Engineer: The site on this Bacteroidota acylphosphatase combines nonpolar side chains from a helix and a neighbouring strand with exposed backbone and scattered charges. How does a nanobody cover the greasy part while satisfying the polar groups around it?

The target sequence: MKTIRIRVTGKVQGVFYRKTAKDRAIELGVTGWVRNEDDGSVTIEATGDPEQLINLVAWCADGPPRAIVEDVKVENIPFQDFPHFMSER

The starting nanobody: QVQLQESGGGLVQAGGSLRLSCAASGTALEYFSNGWYRQAPGKEREFVAAISTSGSTSYADSVKGRFTISRDNAKNTVYLQMNSLKPEDTAVYYCAVSPYPSEDVGTWRYWGQGTQVTVSS

Predicted starting complex, target first:
């Protein structure tokens, strides 16, 4: 298992990005969290097996129907164990 | 910033070999698909090879059996081994990165500046 940080930029707030990301993460069996940032971006920290994380990153590049995703960046970060996937404020 | 830097191009005689490298910074390539494209003078940029996140590879028909794409996740680098080079392979070679497994040019998010490969007869 590995932990990653995903940063998503574009028109990604106010389009149900966090809710839909949570639904997809649960479907994939990935734990972590998703948060809107003050600069309009969305940040995800996610823990799972490499294949689960790859699939989550691919979903992030599409996002929900009303999102316009411009950029997706991924960083490997130190392992963290999350109890479940949460949408933060 | 995500940056892609190609290297390894140059002048080579027909039948020769070159190995191109594409070093990435600013994102971890292992979560993305990677590809190589080329553009000859007066032609559109064309697909050469791609490698998926799972390591599956695909090639243009014109290079199958001669070119090999590979990736080293620890070095955050993608390679193109080019063997049995022909004058028709002369082009600027670009590496590209996509968050999708798709090879659609319109979905490639990051592009390098290119490296010249010239194959003399």
């Amino acid at each position: 298992m590995k932990t990653i940080r995903i940063r998503v930029t574009g028109k990604v707030q106010g389009v149900f990005y966090r809710k839909t990301a949570k639904d997809r993460a649960i479907e994939l069996g990935v734990t972590g969290w998703v948060r809107n940032e003050d600069d309009g971006s969305v940040t995800i920290e996610a823990t799972g097996d490499p294949e689960q994380l790859i699939n989550l990153v691919a979903w992030c590049a599409d996002g929900p129907p009303r999102a316009i995703v411009e950029d997706v960046k991924v960083e490997n970060i130190p392992f963290q164990d999350f109890p479940h996937f949460m949408s933060e404020r | 910033q995500v940056q892609l830097q190609e290297s390894g191009g140059g002048l080579v005689q027909a039948g020769g070999s070159l190995r191109l490298s594409c070093a990435a910074s600013g994102t971890a390539l292992e979560y993305f698909s990677n590809g190589w494209y080329r553009q000859a003078p007066g032609k559109e940029r064309e697909f050469v090879a791609a490698i998926s996140t799972s390591g599956s590879t695909s090639y243009a028909d014109s290079v199958k059996g001669r070119f090999t794409i590979s990736r080293d996740n620890a070095k955050n680098t993608v390679y193109l081994q080019m063997n049995s080079l022909k004058p028709e392979d002369t082009a600027v070679y670009y590496c590209a990165v996509s968050p999708y497994p798709s090879e659609d040019v319109g979905t490639w998010r990051y592009w390098g500046q290119g490296t010249q490969v010239t194959v003399s007869s």

Analyst: All structures and outcomes here are computed, and no experiment supports them. Numbering runs sequentially along each chain. At the start, the binder's CDR1 lies along the target strand around V74 and reaches I54 and V57 on the helix. CDR3 spans from helix residues A61 and D62 to strand residues E70 through V72.

Engineer: What does Y31R in CDR1 do?

Analyst: Computed binding drops sharply. The tyrosine lies against the target's I4, I54, V57 and V74 and hydrogen-bonds to K2 and N76. With arginine, the binder has no reliable placement. A positive charge probably suits neither that nonpolar patch nor the nearby K2.

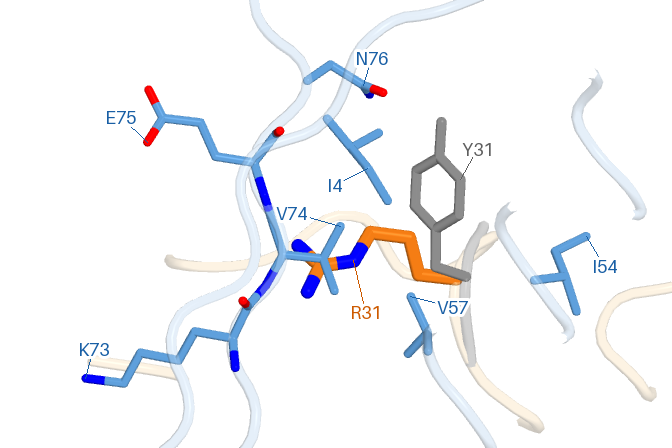
Y31R overlaid on the earlier pose near target I4, I54, V57 and V74, with the old side chain gray, the new one orange and target residues blue. The close-ups each come from a single predicted structure, whose polar contacts are dashed; a bond that most other predictions lack is treated as absent in the text.

Engineer: And Y110W, in CDR3?

Analyst: It is predicted to bind more tightly and becomes the current lead. Tryptophan keeps the hydrogen bond to the target's D71, though it loses the tyrosine's packing there and its bond to the V72 backbone. The binder's Q1 and V2 gain backbone hydrogen bonds to D71, and T27 replaces V2 against K73. The benefit may come from this resettling of the neighbours.

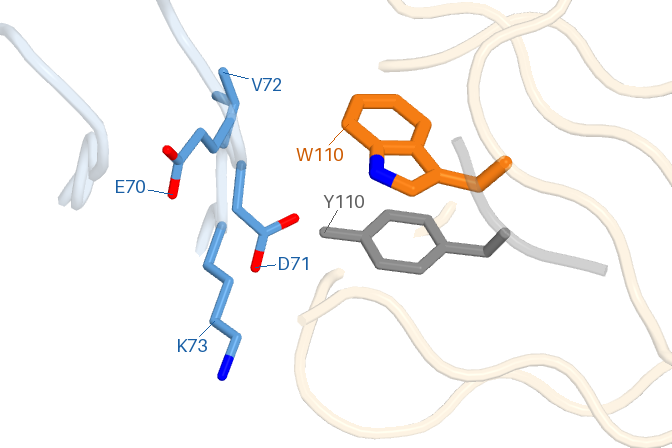
Y110W beside target E70, D71, V72 and K73.

Engineer: With W110 in place, how does P99V in CDR3 fare?

Analyst: Computed binding goes down. Valine touches the target's A61 as proline does, but the binder's Q1 and V2 lose their bonds to D71, while V2 returns to K73 and Y31 shifts from N76 toward the helix. Proline's rigid ring may hold the loop in a useful shape.

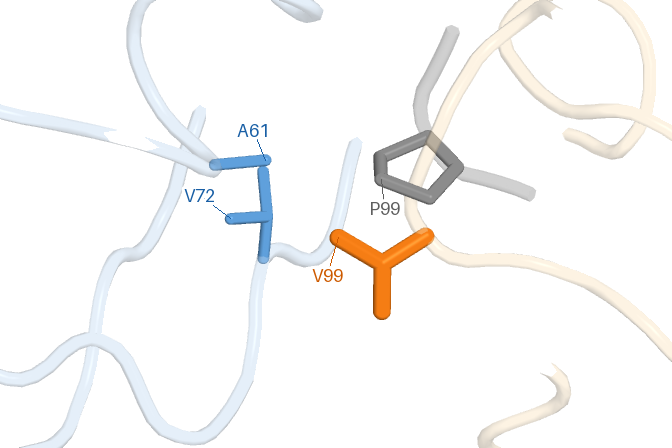
P99V with target A61 and V72.

Engineer: What about Y31F?

Analyst: That swap is predicted to be neutral, so the lead keeps tyrosine. Losing the hydroxyl removes the hydrogen bonds to the target's K2 and N76, but the ring still rests on I4 and V74 and also meets I54. The ring appears to matter more than those bonds.

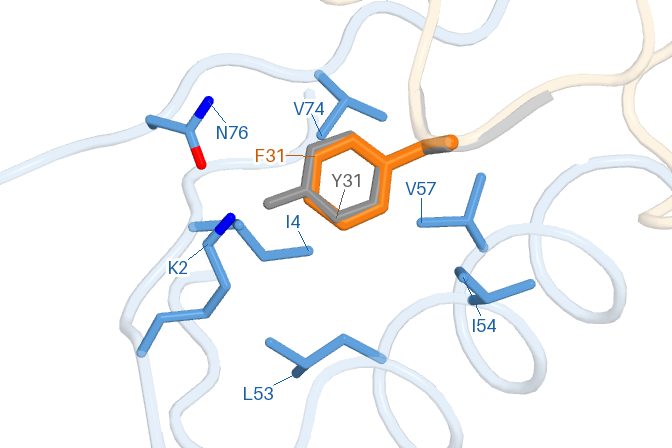
Y31F among target K2, I4, I54, V74 and N76.

Engineer: Next door in CDR1, what happens with F32G?

Analyst: The variant is predicted to bind far more weakly. Phenylalanine covers the target's V57 and V74, bridging helix and strand, and with glycine no dependable arrangement emerges. Removing the side chain presumably uncovers those valines and loosens the loop.

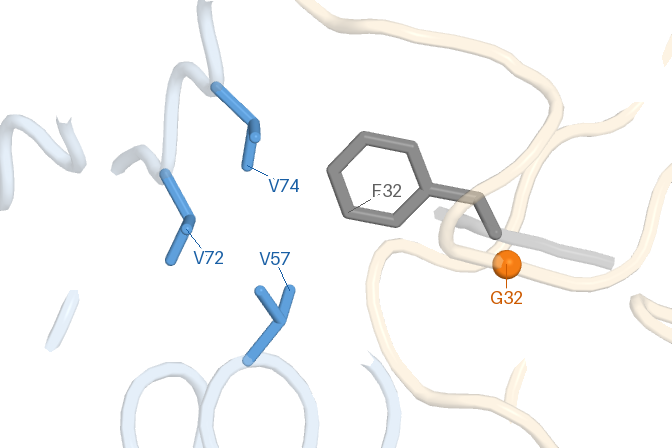
F32G overlaid on the earlier pose, with target V57, V72 and V74.

Engineer: How about T27W, also in CDR1?

Analyst: Computed binding is about the same, and the swap is not kept. Threonine touches the target's K73 and hydrogen-bonds to the V74 backbone. Tryptophan gives up that bond but lies across both V72 and K73, which may compensate.

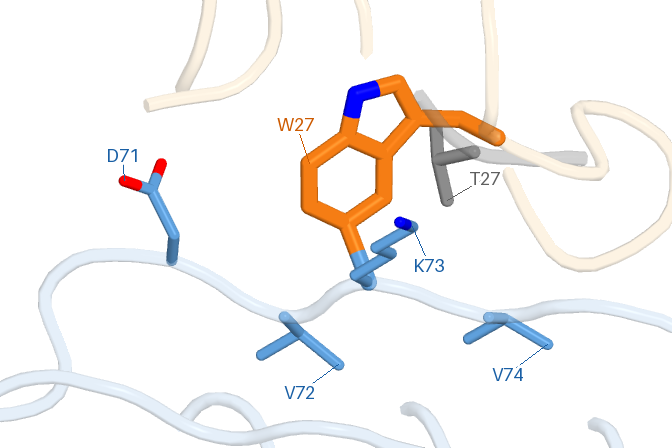
T27W along target D71 through V74.

Engineer: What does R109L do in CDR3?

Analyst: It is predicted to be deleterious. In the current lead, arginine hydrogen-bonds to the backbone of the target's A61, whereas leucine makes no lasting contact. The binder's W110 picks up V72, but Q1 and V2 let go of D71, and T27 leaves K73. Leucine's side chain cannot donate a hydrogen bond, a plausible cause.

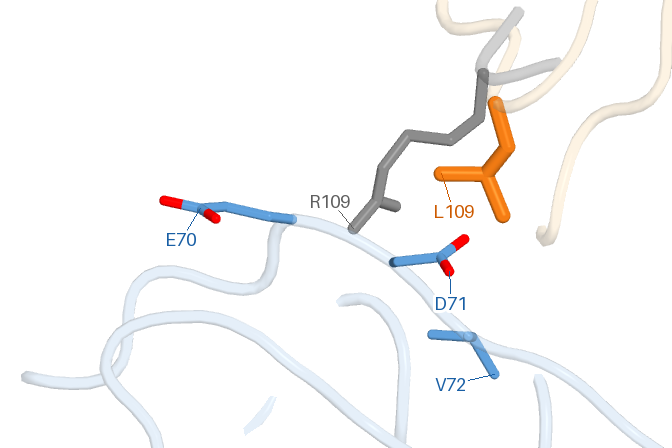
R109L near target E70, D71 and V72, with the old binder overlaid on the new pose.

Engineer: And T27I?

Analyst: Computed binding falls steeply. The binder adopts another pose, where isoleucine only grazes the target's E70, D71 and V72 instead of engaging K73 and V74. The missing hydroxyl cannot be the whole reason, since tryptophan lacks it too. The contacts don't explain why the pose moves.

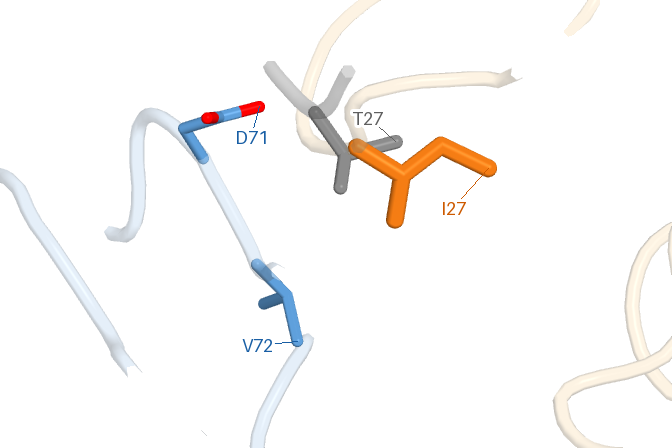
T27I near target D71 and V72, with the old binder overlaid on the new pose.

Engineer: What comes of G26S in CDR1?

Analyst: Computed binding goes up, and the current lead now carries G26S/Y110W. Glycine hardly reaches the target's K73, while serine sits against it. A small side chain seems to fill spare room beside the lysine, and it may also steady the loop.

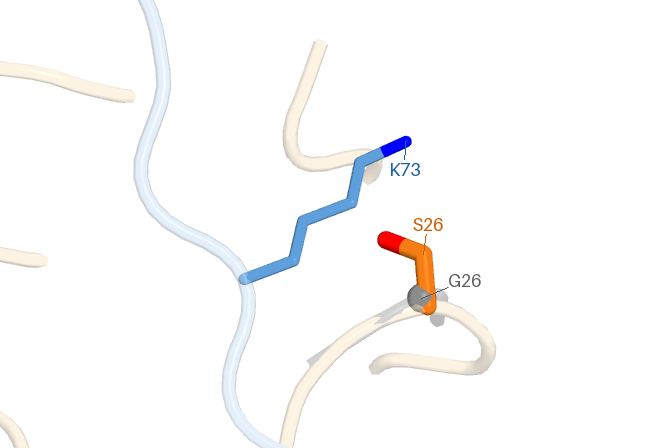
G26S beside target K73.

Engineer: On that lead, how does Y31Q do?

Analyst: It is predicted to be strongly deleterious. Tyrosine bonds to the target's K2 and N76 and covers I4 and V74, but the glutamine variant finds no convincing fit. Glutamine can form hydrogen bonds yet offers no broad nonpolar face. Together with the arginine and phenylalanine results, that points to a need for the ring.

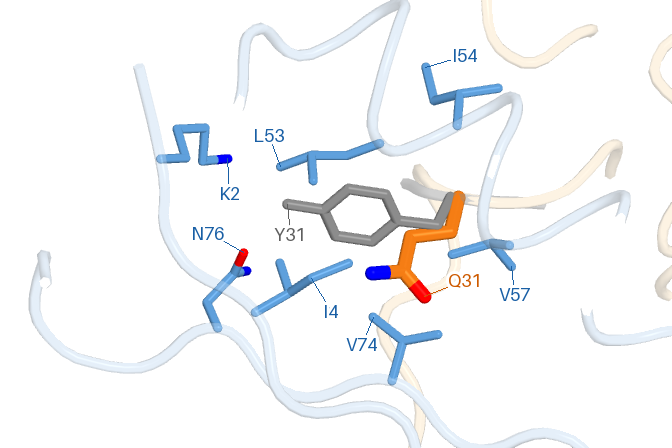
Y31Q overlaid on the earlier pose, among target K2, I4, V74 and N76.

Engineer: What about Y100K, in CDR3?

Analyst: This variant is predicted to bind more weakly. Tyrosine rests on the target's A58 and D62 and hydrogen-bonds to D62. Lysine trades all that for a salt bridge to D62, which apparently does not make up for the lost packing.

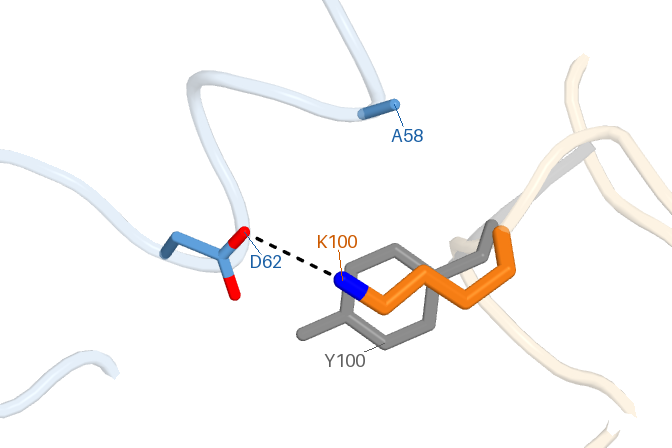
Y100K with target A58 and D62.

Engineer: And Y100W?

Analyst: Computed binding goes down a long way. Tryptophan keeps the tyrosine's contacts with the target's A58 and D62 and adds A61, while the binder's R109 gains a bond to the V69 backbone. Those contacts don't account for the loss, and they show that touching more of the target is no guarantee.

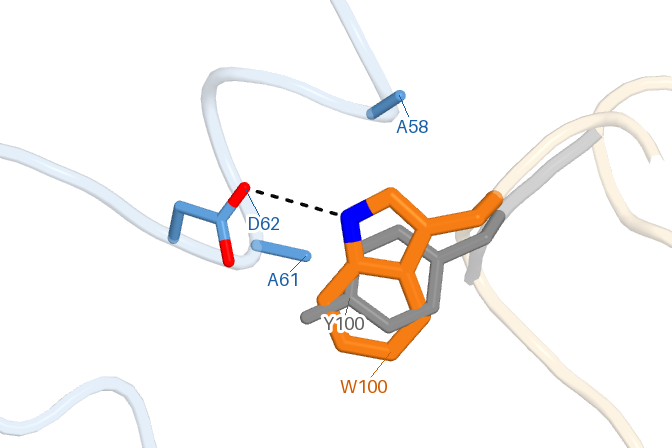
Y100W with target A58, A61 and D62.

Engineer: How does F32L turn out?

Analyst: It is predicted to bind much more weakly. Where phenylalanine spans the target's V57 and V74, leucine only brushes V57, and the binder's T27 also slips off K73. As with glycine, the likely shortfall is reach, so being hydrophobic is not enough.

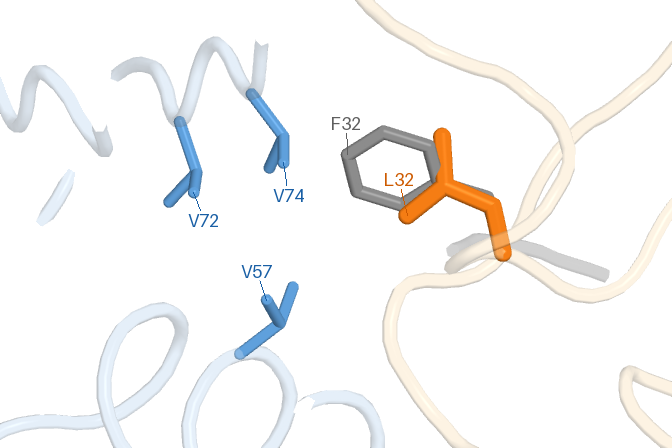
F32L near target V57, V72 and V74.

Engineer: What does A28S do in CDR1?

Analyst: Predicted binding is essentially unchanged, so alanine stays. Both residues pair backbone to backbone with the target's V74, and serine adds a further hydrogen bond to that backbone. A hydroxyl must shed water to make such a bond, which may cancel the gain.

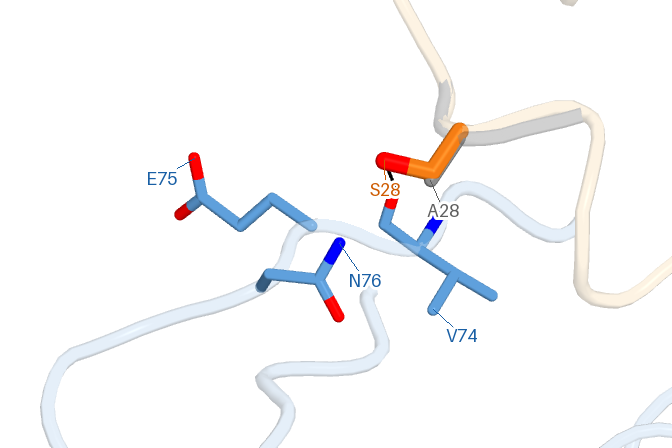
A28S beside target V74, E75 and N76.

Engineer: And P99S?

Analyst: The swap is predicted to be highly deleterious. Proline sits against the target's A61, while serine scarcely meets A58 or A61, although the binder's R109 gains a bond to the V69 backbone. Valine keeps the A61 contact and costs less on the earlier lead, so both nonpolar contact and rigidity probably count.

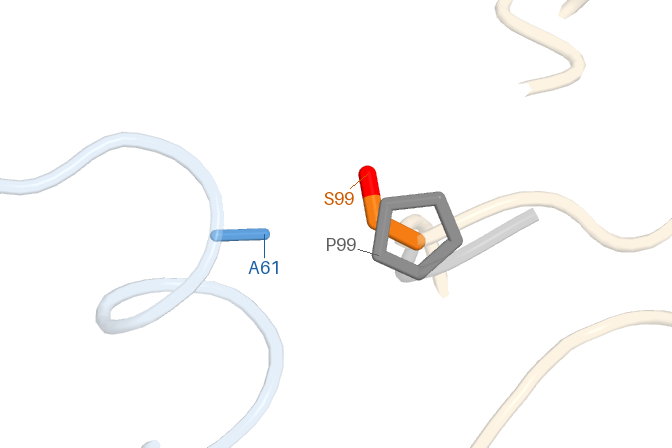
P99S beside target A61.

Engineer: What does R109L do now that S26 is present?

Analyst: Computed binding goes down heavily. Arginine's bond to the target's A61 backbone again disappears, with no stable contact from leucine. The binder's T27 also loses K73, and P101 loses I54. Both backgrounds suggest that arginine helps seat the wider interface.

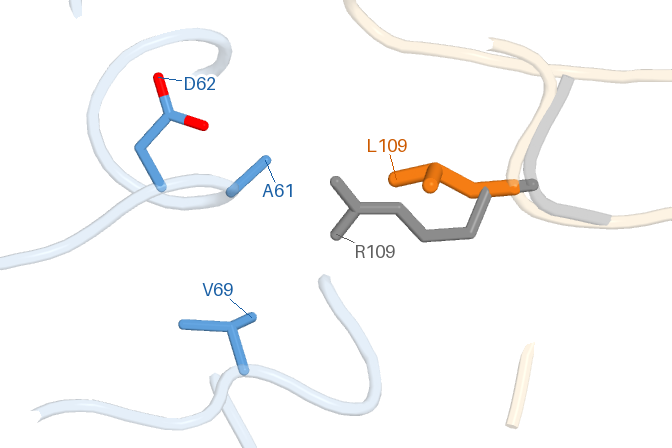
R109L near target A61, D62 and V69.

Engineer: Which design comes out best overall?

Analyst: The one with G26S/Y110W, which is predicted to bind far more tightly than the start and has a confidently modelled interface.

Its sequence: QVQLQESGGGLVQAGGSLRLSCAASSTALEYFSNGWYRQAPGKEREFVAAISTSGSTSYADSVKGRFTISRDNAKNTVYLQMNSLKPEDTAVYYCAVSPYPSEDVGTWRWWGQGTQVTVSS

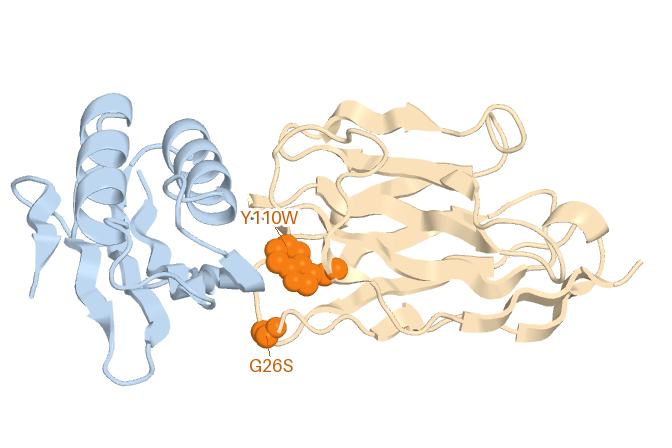
The final complex, with the target pale blue, the binder pale orange and the G26S and Y110W side chains as orange spheres.

Engineer: So what does this target want from a binder?

Analyst: The predictions favor aromatic rings over its nonpolar patch: tyrosine or phenylalanine at binder position 31 against I4 and V74, and phenylalanine at 32 bridging V57 and V74. Along the target's strand, they favor serine at 26 beside K73, threonine or tryptophan at 27, alanine or serine at 28 pairing with the V74 backbone, and tryptophan at 110 bonding to D71. On the helix, they favor proline at 99 against A61, tyrosine at 100 on A58 and D62, and arginine at 109 reaching the A61 backbone.

They disfavor arginine or glutamine at 31, smaller side chains at 32, isoleucine at 27, valine or serine at 99, lysine or tryptophan at 100, and leucine at 109. In these models, well-fitted packing counts for more than an added hydrogen bond or salt bridge.